The target was an AraC family transcriptional regulator from Methanobrevibacter, possibly just one domain of it: MVEEKTIKEENIAVISNKGSLETAKILFARLSGWIESNELETTGDPFMIFYKLPENVGPEEVVYDVGYPVSDKIKGSDLVNTATMIEHTVLSETHEGNRDTIQDTYKKLAQYSIDNHYDIIGSPKEIYHKGFLENTDDKIIEVQFPVIKMD

The starting binder was a 65-residue minibinder: MDKKKDLERFIRRNRKRLREFFREVREAYGEGKEEILSIVEKYAKDEEEREKLINILKMLGLFHN

Predicted complex (target, then binder):
């Protein structure tokens, strides 16, 4: 069931990429190494933000971040960017199963925003709660749309 | 006062103009902080709006440290 959530301020570390999603596994590994090397801890599950979705562009033309929320604010590197996301509102829906059907979840969120008079102001975020990077059918992926409520 | 509510009110009042702002930011994503800041300056009418646009980017994770 779609939920409206308020997301509190959090620090994030990300690596940005333009290309294939197959590269994401390597980028998450490099990001995890960077986090450990800087004596940070992850404070939540891994996520991706899609600026150009694989469903909307060619398979080598995806634009995305791979990321983790982290324990402290520090300066990034040439590869790793850091940011502090300030408090914001999202619509959230949990997708259960293989990622191949994720578009059903995206459609549900989009329809809910229309029906309940939200404006979508940013790119979708996928948070990988279970089955991360494995080819399994029991994944748990939270999809979030950053929104504002319209009057 | 609640910063989130102030930013949301600003977005509601400026929807059309900010859609173009978001489009340009998305197209410039990955090109560096200076490029993002130049887009902020292009769309901000004054210093108050500049700070609001930067905070909107922070809401979305698009303003890097």
């Amino acid at each position: 069931m779609v939920e409206e959530k308020t997301i509190k301020e959090e620090n994030i570390a990300v690596i940005s990429n333009k290309g294939s999603l197959e590269t994401a596994k390597i980028l998450f590994a490099r990001l995890s190494g960077w986090i450990e090397s800087n004596e940070l801890e992850t404070t939540g599950d891994p996520f991706m933000i899609f600026y150009k979705l694989p469903e909307n562009v060619g398979p080598e033309e995806v634009v995305y971040d791979v990321g983790y929320p982290v324990s402290d604010k520090i300066k990034g590197s040439d590869l790793v960017n850091t940011a502090t996301m300030i408090e914001h509102t999202v619509l959230s829906e949990t997708h259960e199963g293989n990622r191949d059907t994720i578009q059903d979840t995206y459609k549900k969120l989009a329809q809910y925003s229309i029906d309940n008079h939200y404006d979508i102001i940013g790119s979708p975020k996928e948070i990988y709660h279970k089955g991360f990077l494995e080819n399994t059918d029991d994944k748990i992926i939270e999809v979030q749309f950053p929104v504002i409520k319209m009057d | 006062m609640d910063k989130k509510k102030d930013l949301e009110r600003f977005i509601r009042r400026n929807r059309k103009r900010l859609r173009e702002f978001f489009r340009e930011v998305r197209e410039a994503y990955g090109e560096g902080k200076e490029e993002i800041l130049s887009i902020v300056e292009k769309y901000a009418k004054d210093e108050e709006e500049r700070e609001k646009l930067i905070n909107i980017l922070k809401m979305l994770g698009l303003f890097h440290n």

The site consisted of target strands and neighboring loops. The binder's first helix ran past target T89, I148, M150, D119, I121 and Y51. Its third helix lay against target I86, H88 and I121, and its tail reached target N81, T82 and A83. All structures and effects described here came from computer models, and none was checked by experiment.

The first design made the swap R19N in the first helix, where the arginine formed a salt bridge with target D119. The predicted effect was neutral, and the start remained the best design so far. Asparagine made no steady contact, suggesting that this bridge was dispensable.

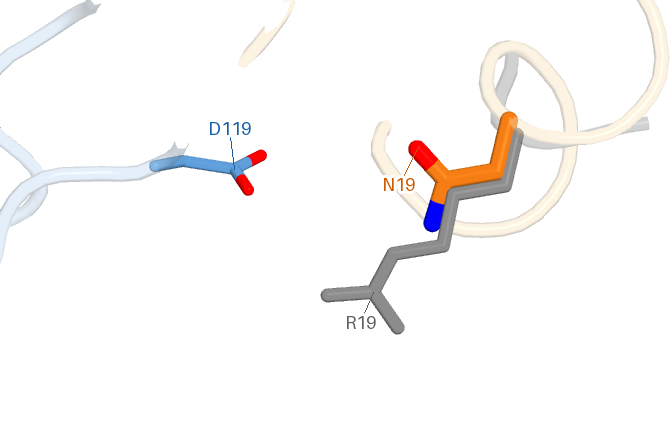
R19N beside target D119, with the old side chain in gray, the new one in orange and the target in blue. Here and below, any dashes link polar atoms that lie close in one sampled model; the discussion ignores those that don't recur across predictions.

In R15G+H64Y, the arginine had paired with target D119 and rested on M150, while the tail histidine had touched target N81. The design came out far behind in the prediction. Glycine lost both contacts, although tyrosine reached target V14, N81 and A83 and hydrogen-bonded to D65. Glycine can also destabilize a helix, but neither swap could be blamed alone.

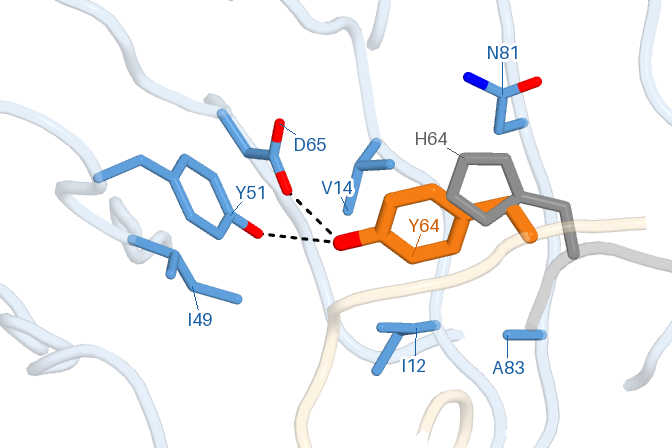
H64Y among target V14, Y51, D65, N81 and A83.

R15Q changed that same arginine by itself, and the predicted effect was negative. Glutamine kept the contact with target M150 but lost the salt bridge, so the charge pairing with D119 probably contributed here.

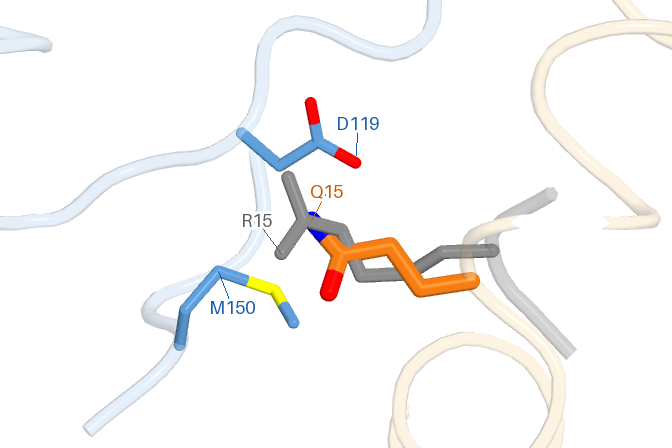
R15Q with target D119 and M150.

K4E+L60Y replaced a lysine that touched target E87, H88 and T89, and a third-helix leucine that sat against target I121, G122 and P146. This pair fell far behind in the prediction, with no reliable binding arrangement. Glutamate may have repelled target E87, or tyrosine may have been too bulky for the leucine's space.

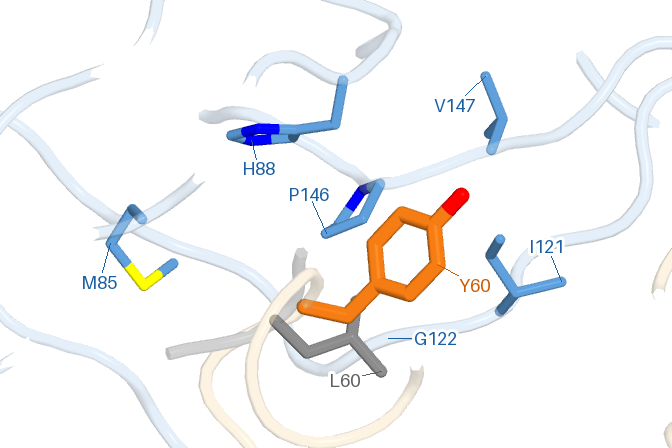
L60Y near target H88, I121, G122 and P146.

L62V shortened a tail residue that leaned on target Y51. Its predicted effect was negative. Valine made no steady contact, probably because it could not reach the aromatic ring.

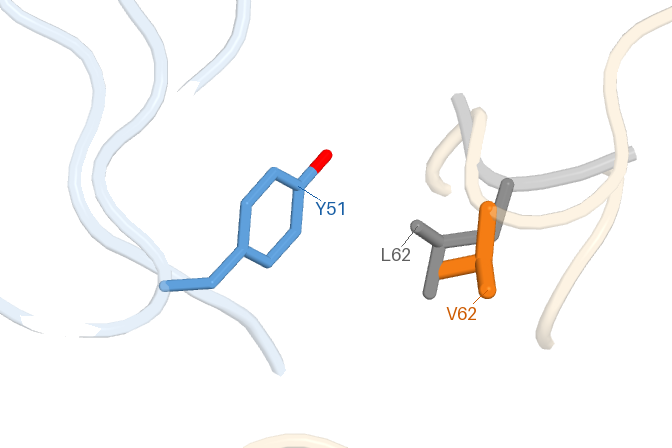
L62V and target Y51.

K4F+N65R changed the lysine beside target E87, H88 and T89 together with the binder's terminal asparagine. That asparagine touched target K73, T82 and A83, hydrogen-bonding to T82 through both backbone and side chain. The prediction put the design far behind. Phenylalanine kept only target H88, and arginine bonded to target S16 instead of T82. Lost hydrogen bonds at either end could have been responsible.

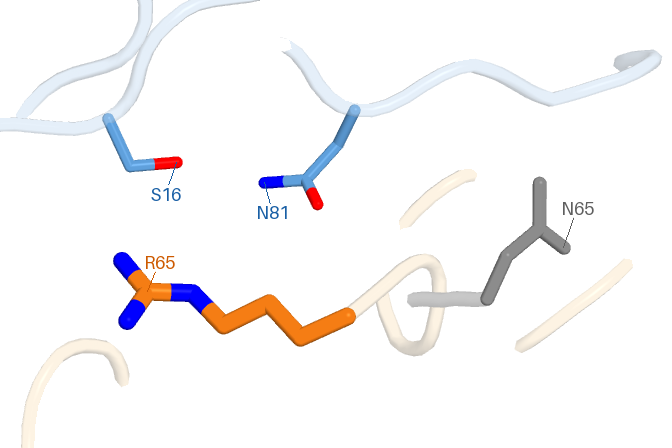
N65R with target S16 and N81, the old binder overlaid on the new pose.

I11R altered a first-helix isoleucine lying against target I121 and I148. The predicted effect was strongly negative, and the model found no dependable placement for the binder. A charged side chain was probably a poor match for this greasy patch.

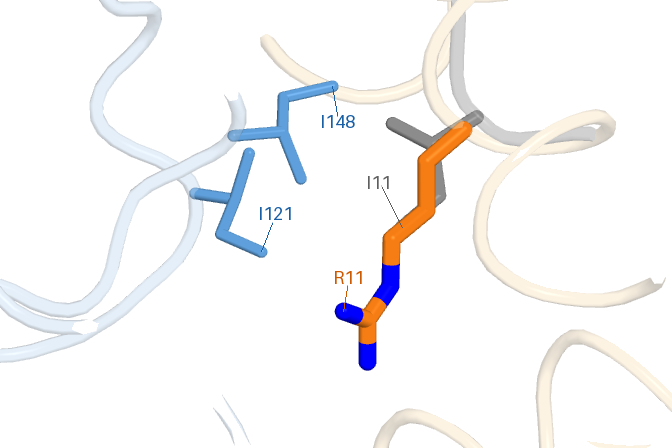
I11R beside target I121 and I148.

N65H changed only the asparagine bonded to target T82. It came out far behind in the prediction. Histidine merely grazed target N81, suggesting that its ring could not fit where the small amide had.

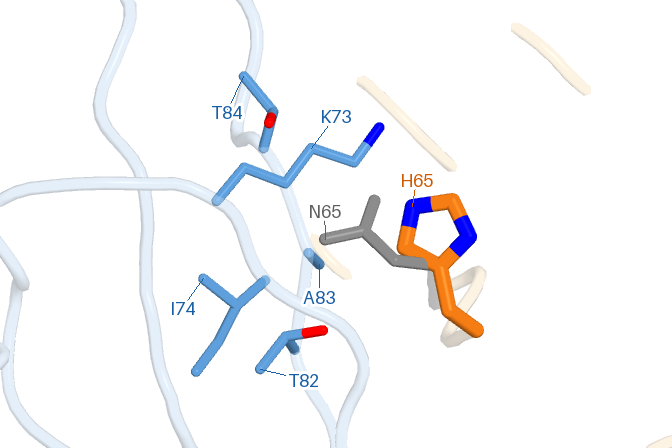
N65H with target K73, I74, T82, A83 and T84.

E20R reversed the charge of a first-helix residue with no steady target contact. The design came out ahead in the prediction and became the best design so far, so later designs carried R20. Arginine made no steady contact either, and binder I11 lost touch with target I121. The contacts did not explain the gain.

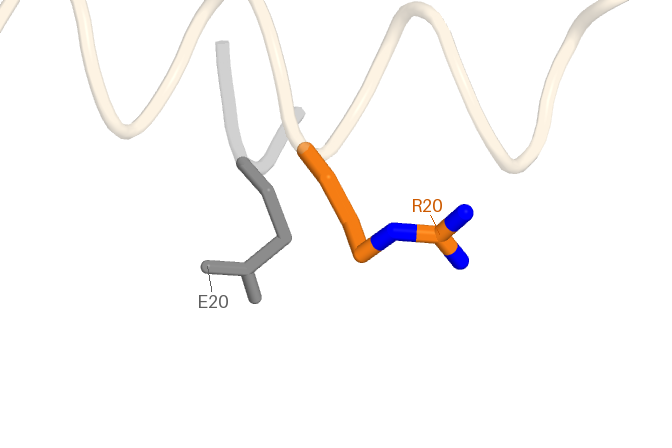
E20R, with no target residue near enough to be drawn.

N65D put a charge on the terminal residue, which now also bonded to the backbone of target I74. The predicted effect was negative. Aspartate held on to the backbone of target T82 but lost the other contacts, perhaps partly because it lacks asparagine's side-chain hydrogen-bond donor.

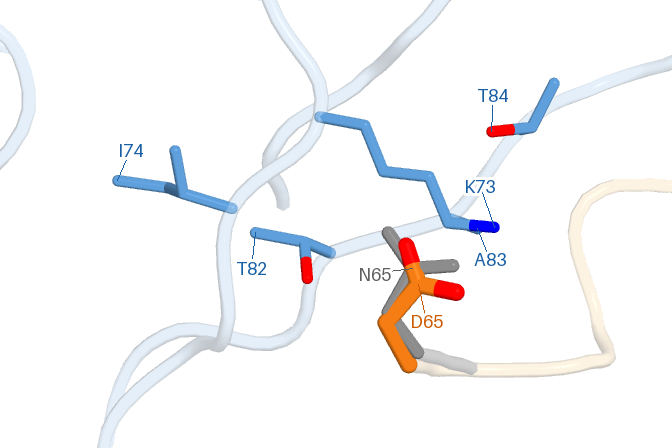
N65D near target K73, I74, T82 and A83.

Y29E+M59L replaced a first-helix tyrosine, which bonded to target S16 and D65 and touched Y51 and V63, and a third-helix methionine resting on target I86 and H88. The design landed far behind in the prediction, and the binder shifted. Glutamate kept target Y51 and bonded to S123, while leucine kept only I86. Losing the ring and bringing an acid near target D65 may have hurt, though the methionine swap could also have contributed.

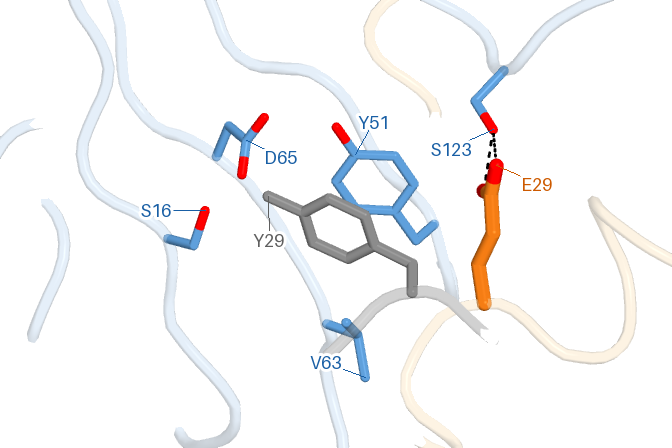
Y29E among target S16, Y51, V63, D65 and S123.

N65L exchanged the amide at target T82 for a nonpolar group of similar size. The predicted effect was strongly negative. Leucine found no steady contact, and binder K58 lost its hold on target I86. Anchoring the tail apparently required polarity as well as compactness.

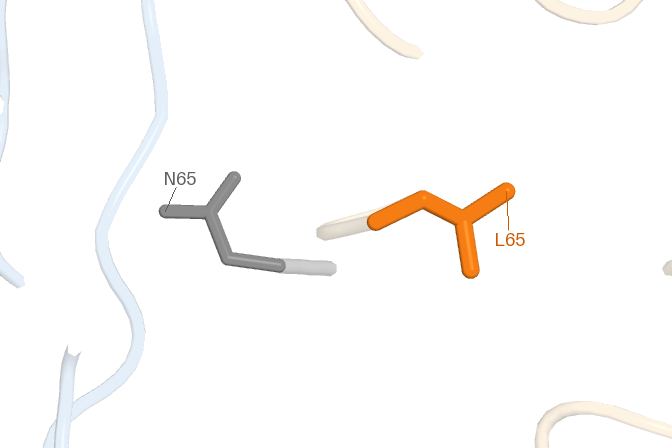
N65L with the old binder overlaid on the new pose and no target residue close enough to show.

F22L+L62M changed a first-helix phenylalanine on target I121 and the tail leucine on target Y51. The pair came out ahead in the prediction, and both swaps joined the best design so far. L22 only brushed target I121, while M62 kept Y51. Binder I11 regained target I121, binder E27 formed a salt bridge with target K52, and binder Y29 traded its hydrogen bond to target S16 for one to Y51. The interface may have settled better despite losing some contacts with target T89, but the credit could not be divided between the swaps.

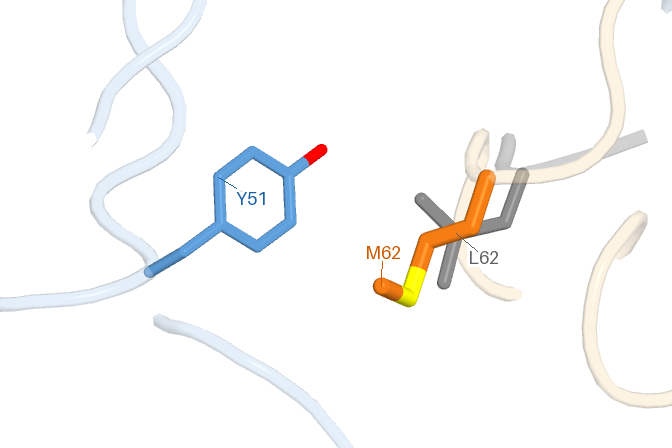
L62M against target Y51.

L22M replaced the leucine that skimmed target I121. The design came out level in the prediction, so leucine stayed. Methionine made equally little contact, which probably explained the tie.

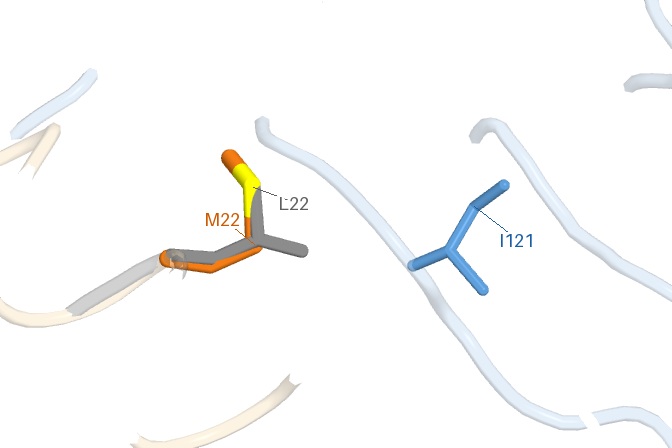
L22M beside target I121.

E8Y+R15L changed a first-helix glutamate touching target I148 and the arginine at target D119 and M150. The predicted effect was about neutral, and neither swap was kept. Tyrosine retained target I148 and bonded to the backbone of T89, while leucine touched D119 without a salt bridge. Binder K4 also paired with target E87. These gains may have offset the lost bridge.

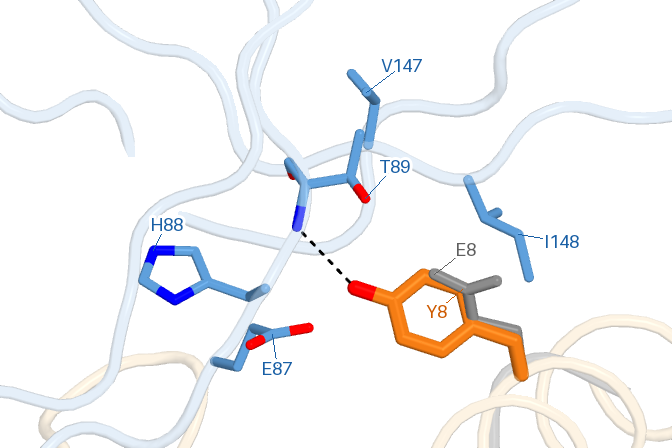
E8Y near target E87, H88, T89 and I148.

G30I added a side chain to a first-helix position that had made no steady contact. The predicted effect was positive, making this the best design so far. Isoleucine settled against target S16, N17 and K18, and binder Y29 recovered its hydrogen bond to S16. The swap probably helped by covering unused surface next to an existing contact.

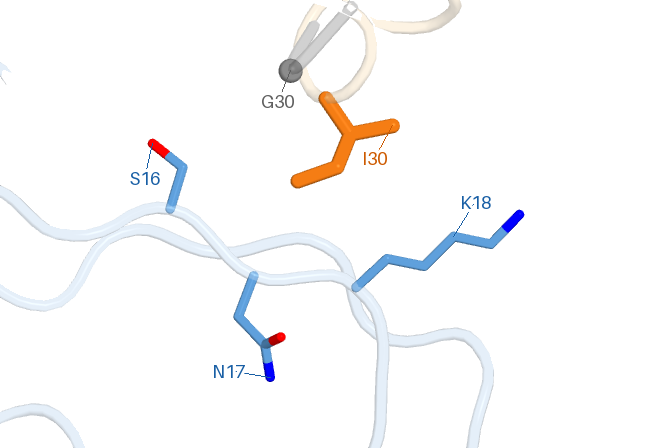
G30I with target S16, N17 and K18.

N65D was tried again on this background, where asparagine bonded to target T82 and touched A83 but no longer reached K73 or I74. This time the design came out level in the prediction, and asparagine stayed. Aspartate kept both hydrogen bonds to target T82 and added a salt bridge with K73. The same swap apparently cost less when its surroundings let it preserve those bonds.

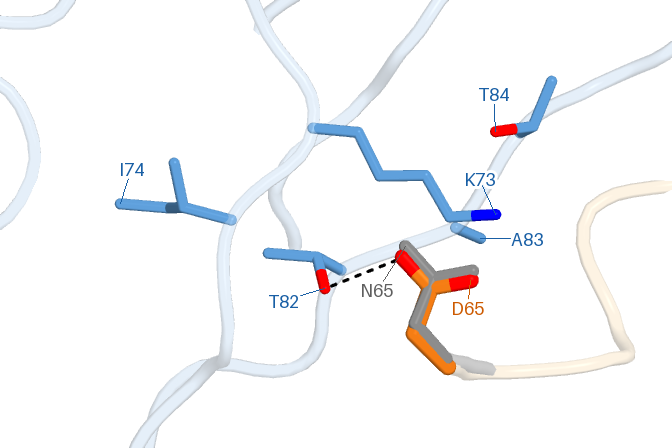
N65D on the I30 background, with target K73, T82 and A83.

The best design overall carried E20R+F22L+G30I+L62M. It came out far ahead of the start in the prediction, with a confidently modelled interface: MDKKKDLERFIRRNRKRLRRFLREVREAYIEGKEEILSIVEKYAKDEEEREKLINILKMLGMFHN

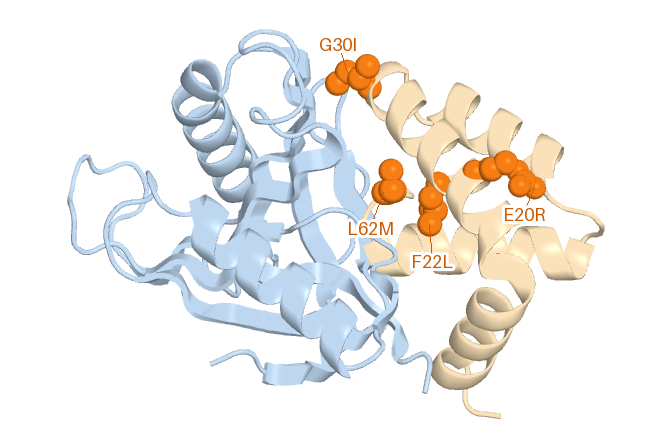
The whole final complex, with the target in pale blue, the binder in pale orange and the side chains that differ from the start as orange spheres.

Against this target, the predictions favored hydrophobic contacts flanked by well-placed polar groups. They preferred isoleucine to a charged residue at binder position 11, facing target I121 and I148, and isoleucine to glycine at position 30, facing target S16 to K18. Position 62 did best with leucine or methionine, long enough to reach target Y51. Position 65 needed a compact polar residue bonded to target T82: asparagine was the safest, aspartate depended on context, and histidine and leucine were the swaps to avoid.

Arginine at binder position 15 was favored over glutamine beside target D119, whereas the bridge from position 19 looked optional. Binder K4, Y29, M59 and L60 also seemed worth keeping, although they were changed only in paired swaps. R20 and L22 belonged to the favored design despite making little or no contact with the target.